# Side-chain replacements in a minibinder against a replicative DNA helicase

Target, from the replicative DNA helicase of Gammaproteobacteria: MSEIKDRQMEGLKLPPHSLEAEQSVLGGLMIDNERWDNVSERVTADDFYSRPHRTIFAQMQRLLELGKPIDLITLSEALEQNAELESVGGFAYLAELSKKYAKCSQY

Starting binder, 82 residues: PLKVTEEELKEMEKEGEELIKEFADKYLDPEDEDDKKPVEKPKRQMKIFFGAYILLSNKSPPEVAYDIFMRLSKMMLASALK

Predicted structure:
Amino acid sequence: MSEIKDRQMEGLKLPPHSLEAEQSVLGGLMIDNERWDNVSERVTADDFYSRPHRTIFAQMQRLLELGKPIDLITLSEALEQNAELESVGGFAYLAELSKKYAKCSQY
Amino acid sequence: PLKVTEEELKEMEKEGEELIKEFADKYLDPEDEDDKKPVEKPKRQMKIFFGAYILLSNKSPPEVAYDIFMRLSKMMLASALK
């Protein structure tokens, strides 16, 4: 246990995968809306490093406040209505987020 | 259903806050407003790690996920000094 921790900590650089954690949160919320309450108590849009991710999360929050489910379709439509879909990477990026979460959950 | 309890989540959040405070006390001057800025981004990323843990808790025992969360948080905070 300590050997693995020491080796990882001694080679310490900020892993580029902090954006990957952000993608996991967003993709997970698209798939598992029931986790929203637990996540939203601790995470806000401003906590995201990536500006596109902040926009996506804010839109998710808005959808749930309106009593709407979050999925690939509803999220992309809401972003399109705000003229924000292309700025976050389009429908294709949102689809990638959902795939990335499914991939991580199988690990 | 949530595999980690609300009490476990609050405890993890408290320990994350203590880690940030320990880091700030050790490496930053709390009276220097510029020193406070290096912890803001890592503090926000630790919240993201916590959110990811909640969403992936089905794959890992809470103790293992907690250890990973704390290790990543320490790495993030150490990077903030650069």
């Amino acid at each position: 246990m300590s050997e693995i921790k020491d080796r990882q900590m001694e080679g310490l650089k900020l892993p580029p995968h902090s954006l990957e954690a952000e993608q996991s949160v967003l993709g997970g919320l698209m798939i598992d809306n029931e986790r929203w309450d637990n996540v939203s108590e601790r995470v806000t849009a401003d906590d995201f490093y990536s500006r596109p991710h902040r926009t996506i999360f804010a839109q998710m929050q808005r959808l749930l406040e309106l009593g709407k489910p979050i999925d690939l379709i509803t999220l992309s439509e809401a972003l399109e209505q705000n003229a924000e879909l292309e700025s976050v990477g389009g429908f294709a990026y949102l689809a990638e987020l959902s795939k990335k979460y499914a991939k991580c959950s199988q690990y | 259903p949530l595999k980690v309890t609300e009490e476990e989540l609050k405890e993890m959040e408290k320990e994350g806050e203590e880690l940030i405070k320990e880091f700030a006390d050790k490496y930053l001057d709390p009276e220097d407003e510029d020193d406070k800025k290096p912890v803001e981004k890592p503090k926000r990323q630790m919240k993201i790690f916590f959110g990811a843990y909640i969403l992936l808790s089905n794959k890992s025992p809470p103790e293992v996920a907690y250890d990973i969360f704390m290790r990543l948080s320490k790495m993030m905070l150490a990077s903030a000094l650069k």

The target site combined a nonpolar patch (Ala21, Val25, Leu29, Val39, Phe48) with charged residues (Glu22, Arg35, Arg42, Asp47). The binder's second helix lay across this patch, while its first helix met target Asn38 and Arg42. All structures and outcomes came from computation, not from experiment.

## 1. Q45H

Predicted affinity decreased after Q45H, relative to the starting design. Binder Gln45, in the second helix, had formed a hydrogen bond to target Glu22. A rigid histidine ring may have fitted less well than a flexible amide, but the variant could not be placed reliably on the target.

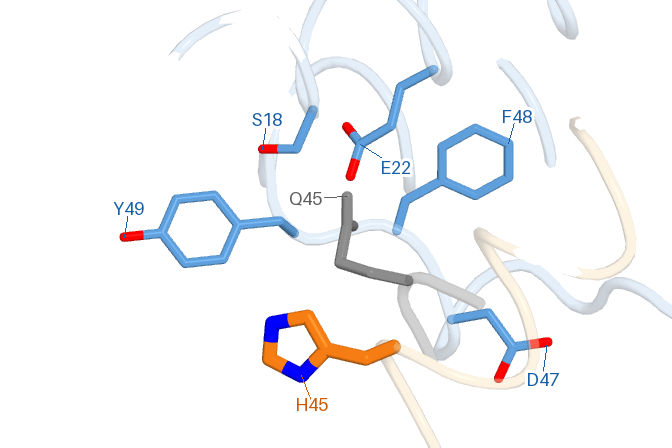
Q45H overlaid on the earlier pose, with the old side chain gray, the new one orange and target residues, including Ser18, Glu22 and Asp47, blue. Here and below, any dashes link polar atoms that lie close in one sampled model; only those that persist from model to model count as bonds in the text.

## 2. I48W

Swapping in I48W gave a weaker predicted binder. Ile48 of the second helix had nestled against target Ala21, Glu22, Asp47 and Phe48. No dependable arrangement emerged with tryptophan, suggesting that its indole was too large for this space.

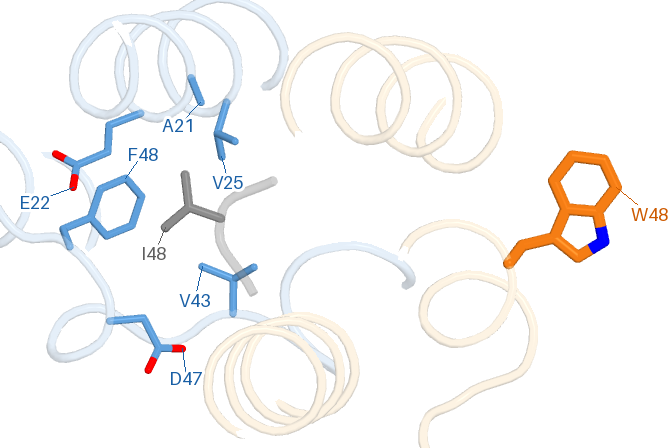
I48W overlaid on the earlier pose, among target Ala21, Glu22, Asp47 and Phe48.

## 3. R44E

Applied to the starting design, R44E disfavored modelled binding. Binder Arg44 had rested against target Asp47. Glutamate probably set one negative charge against another, although the variant's placement was too uncertain to show this.

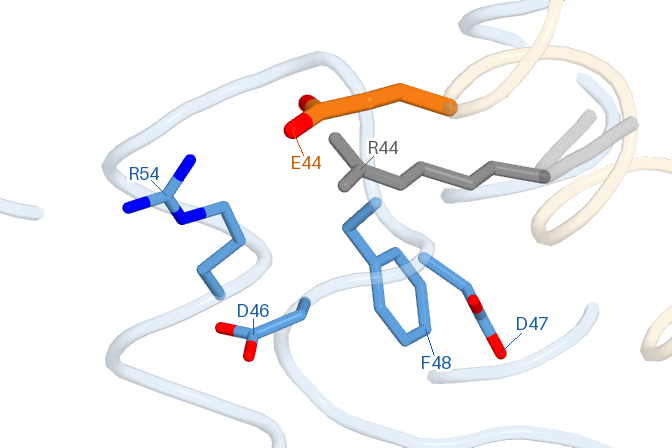
R44E overlaid on the earlier pose, near target Asp46 and Asp47.

## 4. P42A

P42A seemed to help predicted binding and was carried forward. Neither residue at binder position 42 kept a lasting contact with the target. Proline lacks the amide hydrogen needed for helical hydrogen bonding, so alanine may have steadied the second helix.

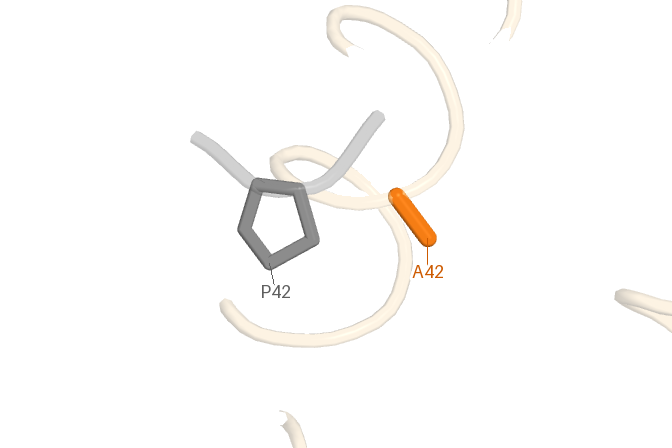
P42A, with no target residue near enough to be drawn.

## 5. L2R and Q45L

With L2R and Q45L installed, the binder was predicted to be inferior to the best design so far. Leu2, in the binder's N-terminal loop, had touched target Arg35 and Asn38, whereas arginine found no stable partner. Binder Gln45 by now lay against target His17, and leucine there reached Pro16 as well. The effects of the two replacements could not be separated.

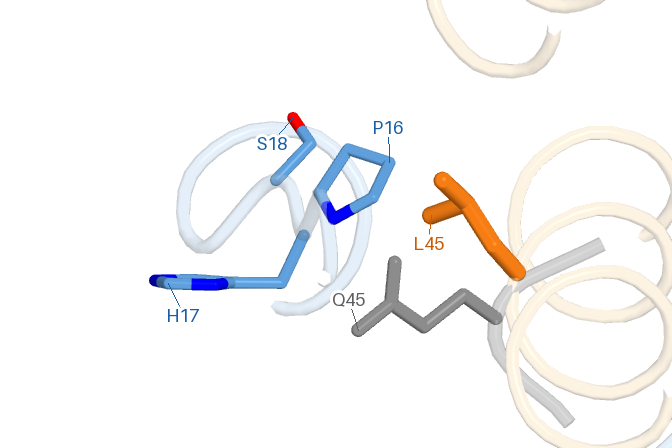
Q45L beside target Pro16, His17 and Ser18.

## 6. Q45N

Computed affinity was about maintained after Q45N. Asparagine stayed against target His17 and formed a hydrogen bond to the Pro16 backbone, so a shorter amide apparently also suited this spot. The best design so far kept Gln45.

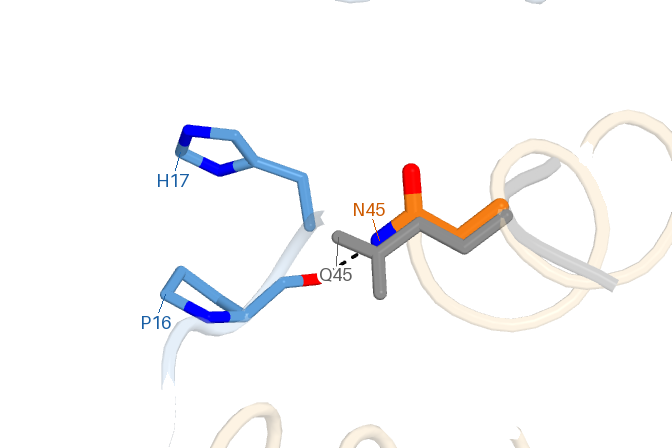
Q45N beside target Pro16 and His17.

## 7. L2K

Exchanging leucine for lysine, L2K, left the binder with weaker expected binding. Position 2 lost its hold on target Arg35 and Asn38. A new hydrogen bond from binder Asn58 to target Arg35 did not compensate, nor did contact between binder Ile68 and target Tyr107. Repulsion between lysine and Arg35 was a plausible cause.

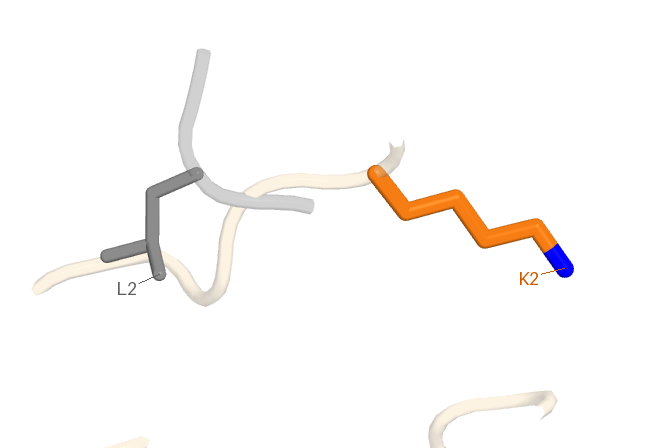
L2K with the earlier binder overlaid on the new pose and no target residue close enough to draw.

## 8. G51M and K82Q

Applied to the best design so far, G51M and K82Q strongly disfavored predicted binding. Gly51 of the second helix had grazed target Val25, Val39 and Val43, while the binder's terminal Lys82 had no regular partner. The variant yielded no trustworthy complex. Crowding by methionine was the likelier explanation, though it was not tested alone.

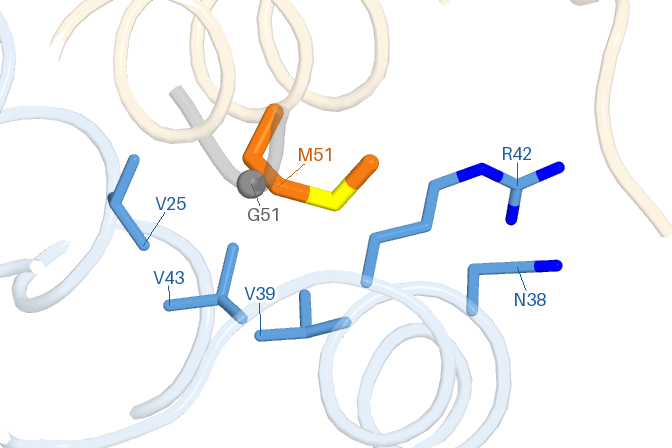
G51M among target Val25, Val39, Arg42 and Val43.

## 9. F50L and S60L

F50L with S60L appeared to help modelled binding, and both were kept. Binder Leu50 settled against target Arg42, and Leu60, in the loop after the second helix, against target Tyr107; the original residues had only brushed these partners. Binder Ile54 also gained contact with target Arg35, and binder Lys59 with target Cys104. Leucine can cover an arginine's aliphatic stem or a tyrosine's ring, so either replacement could have contributed.

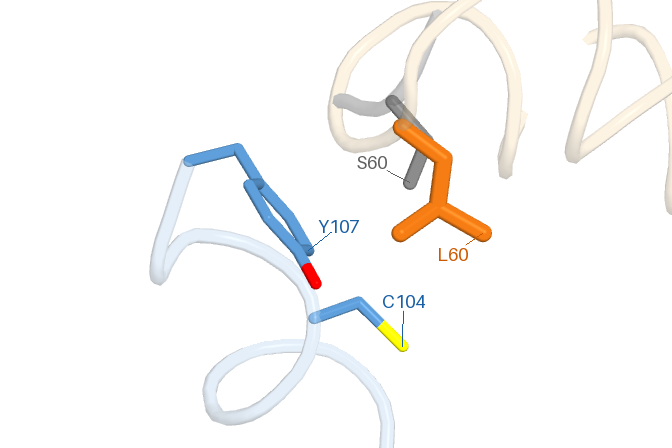
S60L near target Cys104 and Tyr107, with the earlier binder overlaid on the new pose.

## 10. G51V and L55E

With G51V and L55E in place, the design was computed to be a far inferior binder, and its position on the target was unresolved. Binder Leu55 had lain among target Val25, Gly28, Leu29, Arg35 and Val39, with a backbone hydrogen bond to Tyr101. Glutamate would bring charge into this largely nonpolar pocket, while binder Val51 would crowd the target valines that glycine had skimmed. Either could have caused the loss.

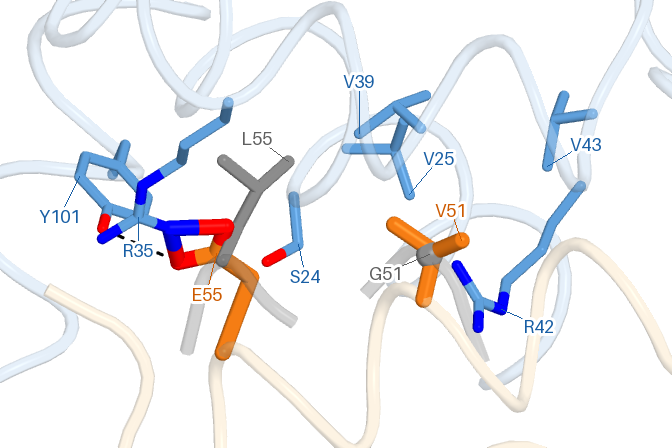
L55E and G51V with target Val25, Arg35, Val39, Val43 and Tyr101.

## 11. K41A and K59Y

Expected affinity stayed about level after K41A and K59Y, and the pair was not adopted. Binder Lys41 had leaned on target Pro16, whereas alanine scarcely reached Pro15 and Pro16. At binder position 59, tyrosine kept contact with target Tyr101 and Ser105, lost Cys104 and formed a hydrogen bond to Asp32.

Elsewhere, binder Gln45 gained a hydrogen bond to the target Asp47 backbone, but binder Asn58 lost its bond to target Asp32 and binder Ile54 left target Arg35. Gains and losses may have cancelled.

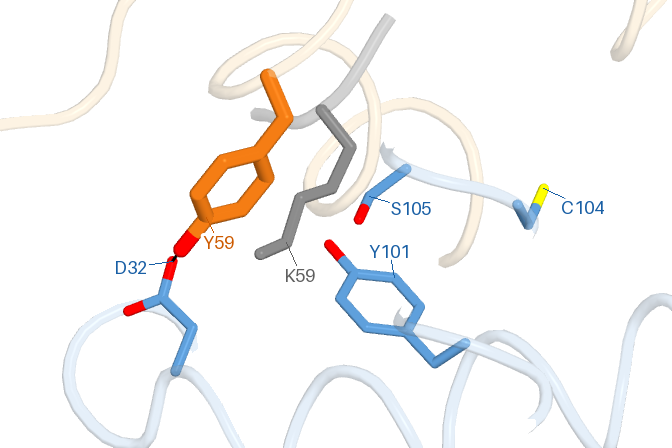
K59Y with target Asp32, Tyr101, Cys104 and Ser105.

## 12. K41A and K82Q

Swapping in K41A and K82Q produced a stronger predicted binder, which became the best design so far. Binder Ala41 again only skimmed target Pro15 and Pro16, and binder position 82 remained without a steady partner. The gains lay elsewhere: binder Leu2 met target Asn38, binder Pro38 met target Pro16, and binder Gln45 hydrogen-bonded to the target Asp47 backbone. This suggested a small reseating that could not be assigned to either replacement alone.

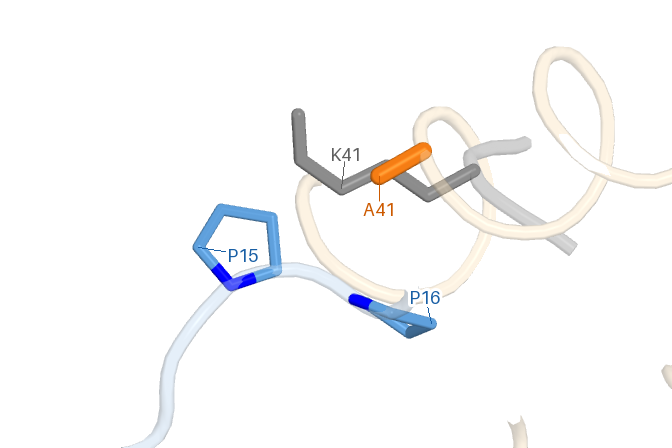
K41A beside target Pro15 and Pro16.

## 13. E13T and I54V

Applied together, E13T and I54V were roughly neutral for modelled binding and were not retained. In this comparison, neither residue at position 13 of the first helix engaged the target consistently. Binder Ile54 had touched target Asn38 and Val39, and the shorter valine kept only Val39, apparently at little cost.

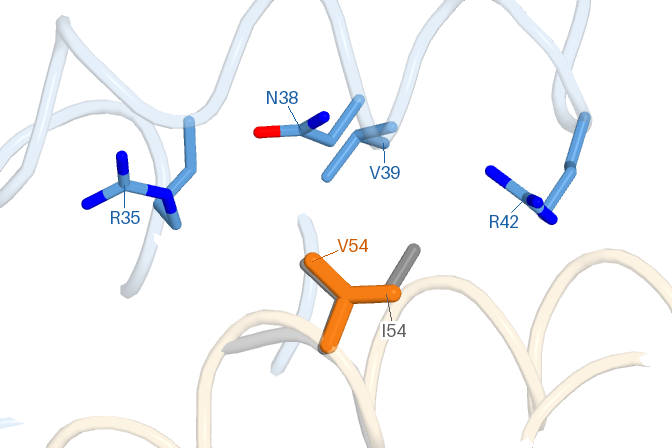
I54V with target Arg35, Asn38, Val39 and Arg42.

## 14. G51W

G51W seemed to hurt predicted binding severely. Where glycine had lightly met the target valines, tryptophan pressed against target Asn38, Val39, Arg42 and Val43, and binder Ile54 lost contact with Asn38 and Val39. A salt bridge formed between binder Lys47 and target Asp47, and binder Glu6 no longer sat near the like charge of target Glu41, but these changes did not offset the loss. The indole probably kept the helix from seating closely.

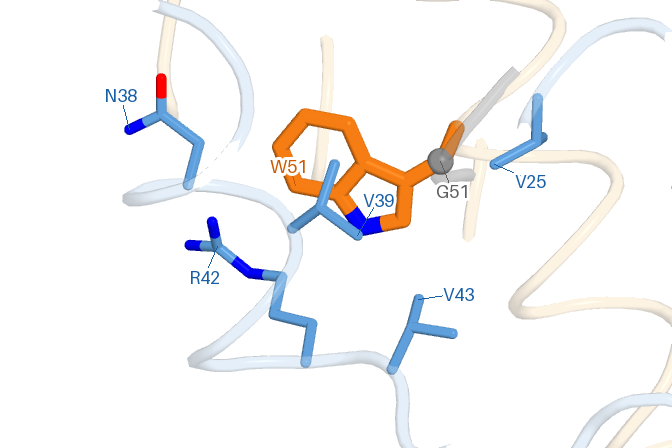
G51W among target Val25, Asn38, Val39, Arg42 and Val43.

## 15. F49I

With F49I installed, the binder was predicted to be far superior and became the best design so far. Phe49 of the second helix had lain against target Ser18 and Ala21, whereas isoleucine just reached Ala21. In the binder's third helix, Arg71 gained a salt bridge to target Glu20, Met76 contact with target Ser18, and Ser79 a hydrogen bond to the target His17 backbone.

Removing the ring may have let that helix approach, outweighing the contacts lost between binder Ile54 and target Val39 and between binder Lys59 and target Tyr101.

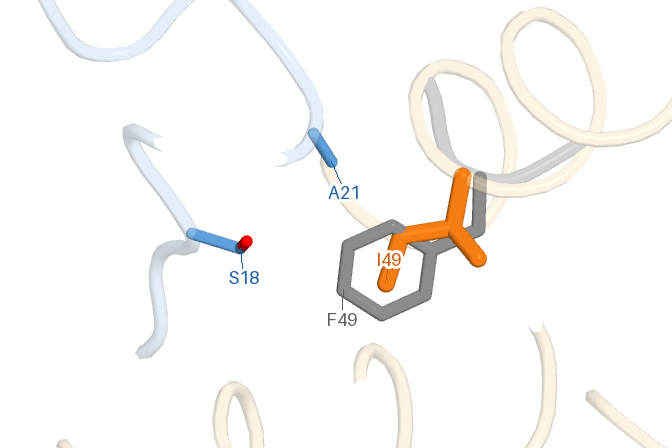
F49I beside target Ser18 and Ala21.

## 16. L2P

Predicted affinity was essentially unchanged after L2P, so Leu2 stayed. Proline gave up leucine's contact with target Asn38, and binder Pro38 left target Pro16. In exchange, binder Leu9 met target Arg42, binder Ile54 regained target Val39, and binder Asn58 hydrogen-bonded to target Asp32. This tolerance suggested that L2K had suffered more from its charge than from lost packing.

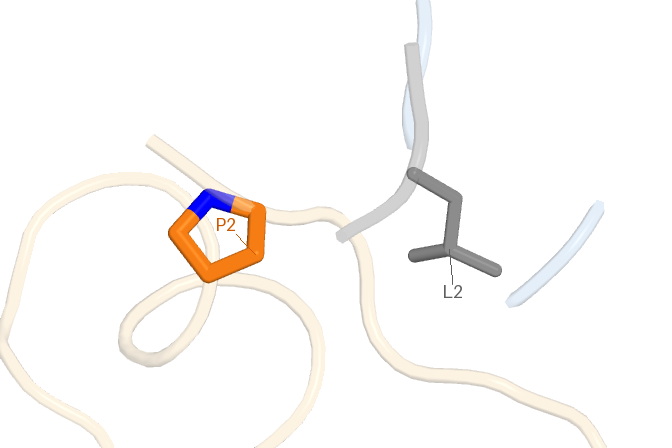
L2P with the earlier binder overlaid on the new pose and no target residue within drawing range.

## The best design and what the predictions favored

The best design overall carried K41A, P42A, F49I, F50L, S60L and K82Q, and was predicted to bind far better than the start.

Its sequence: PLKVTEEELKEMEKEGEELIKEFADKYLDPEDEDDKKPVEAAKRQMKIILGAYILLSNKLPPEVAYDIFMRLSKMMLASALQ

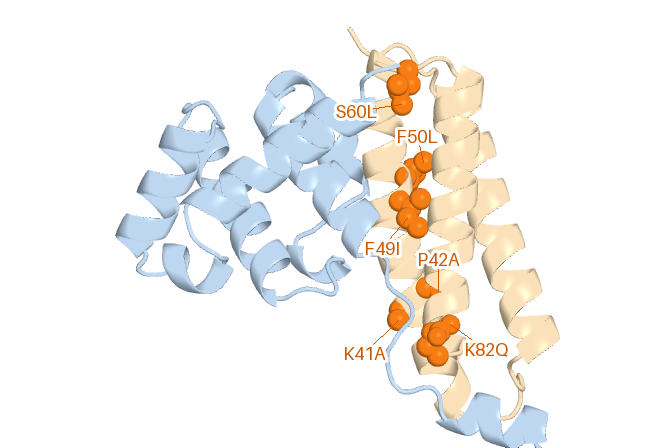
The final complex, with the target pale blue, the binder pale orange and side chains that differ from the start as orange spheres.

The predictions favored a closely seated second helix, with aliphatic Ile48 and Leu55 on the target's nonpolar patch and Gly51 leaving room for the target valines. They favored arginine over glutamate at binder position 44, beside target Asp47, and an amide at 45. Alanine was preferred to proline at 42, and isoleucine to phenylalanine at 49, where the smaller residue accompanied new third-helix contacts with target His17, Ser18 and Glu20. Leucines at binder positions 50 and 60, facing target Arg42 and Tyr107, were favored as a pair, as were Ala41 and Gln82.

In the binder, the predictions argued against tryptophan at 48, histidine at 45, positive charge at 2 and, most strongly, bulk at 51. Charge at 55 was also suspect, though never tested alone.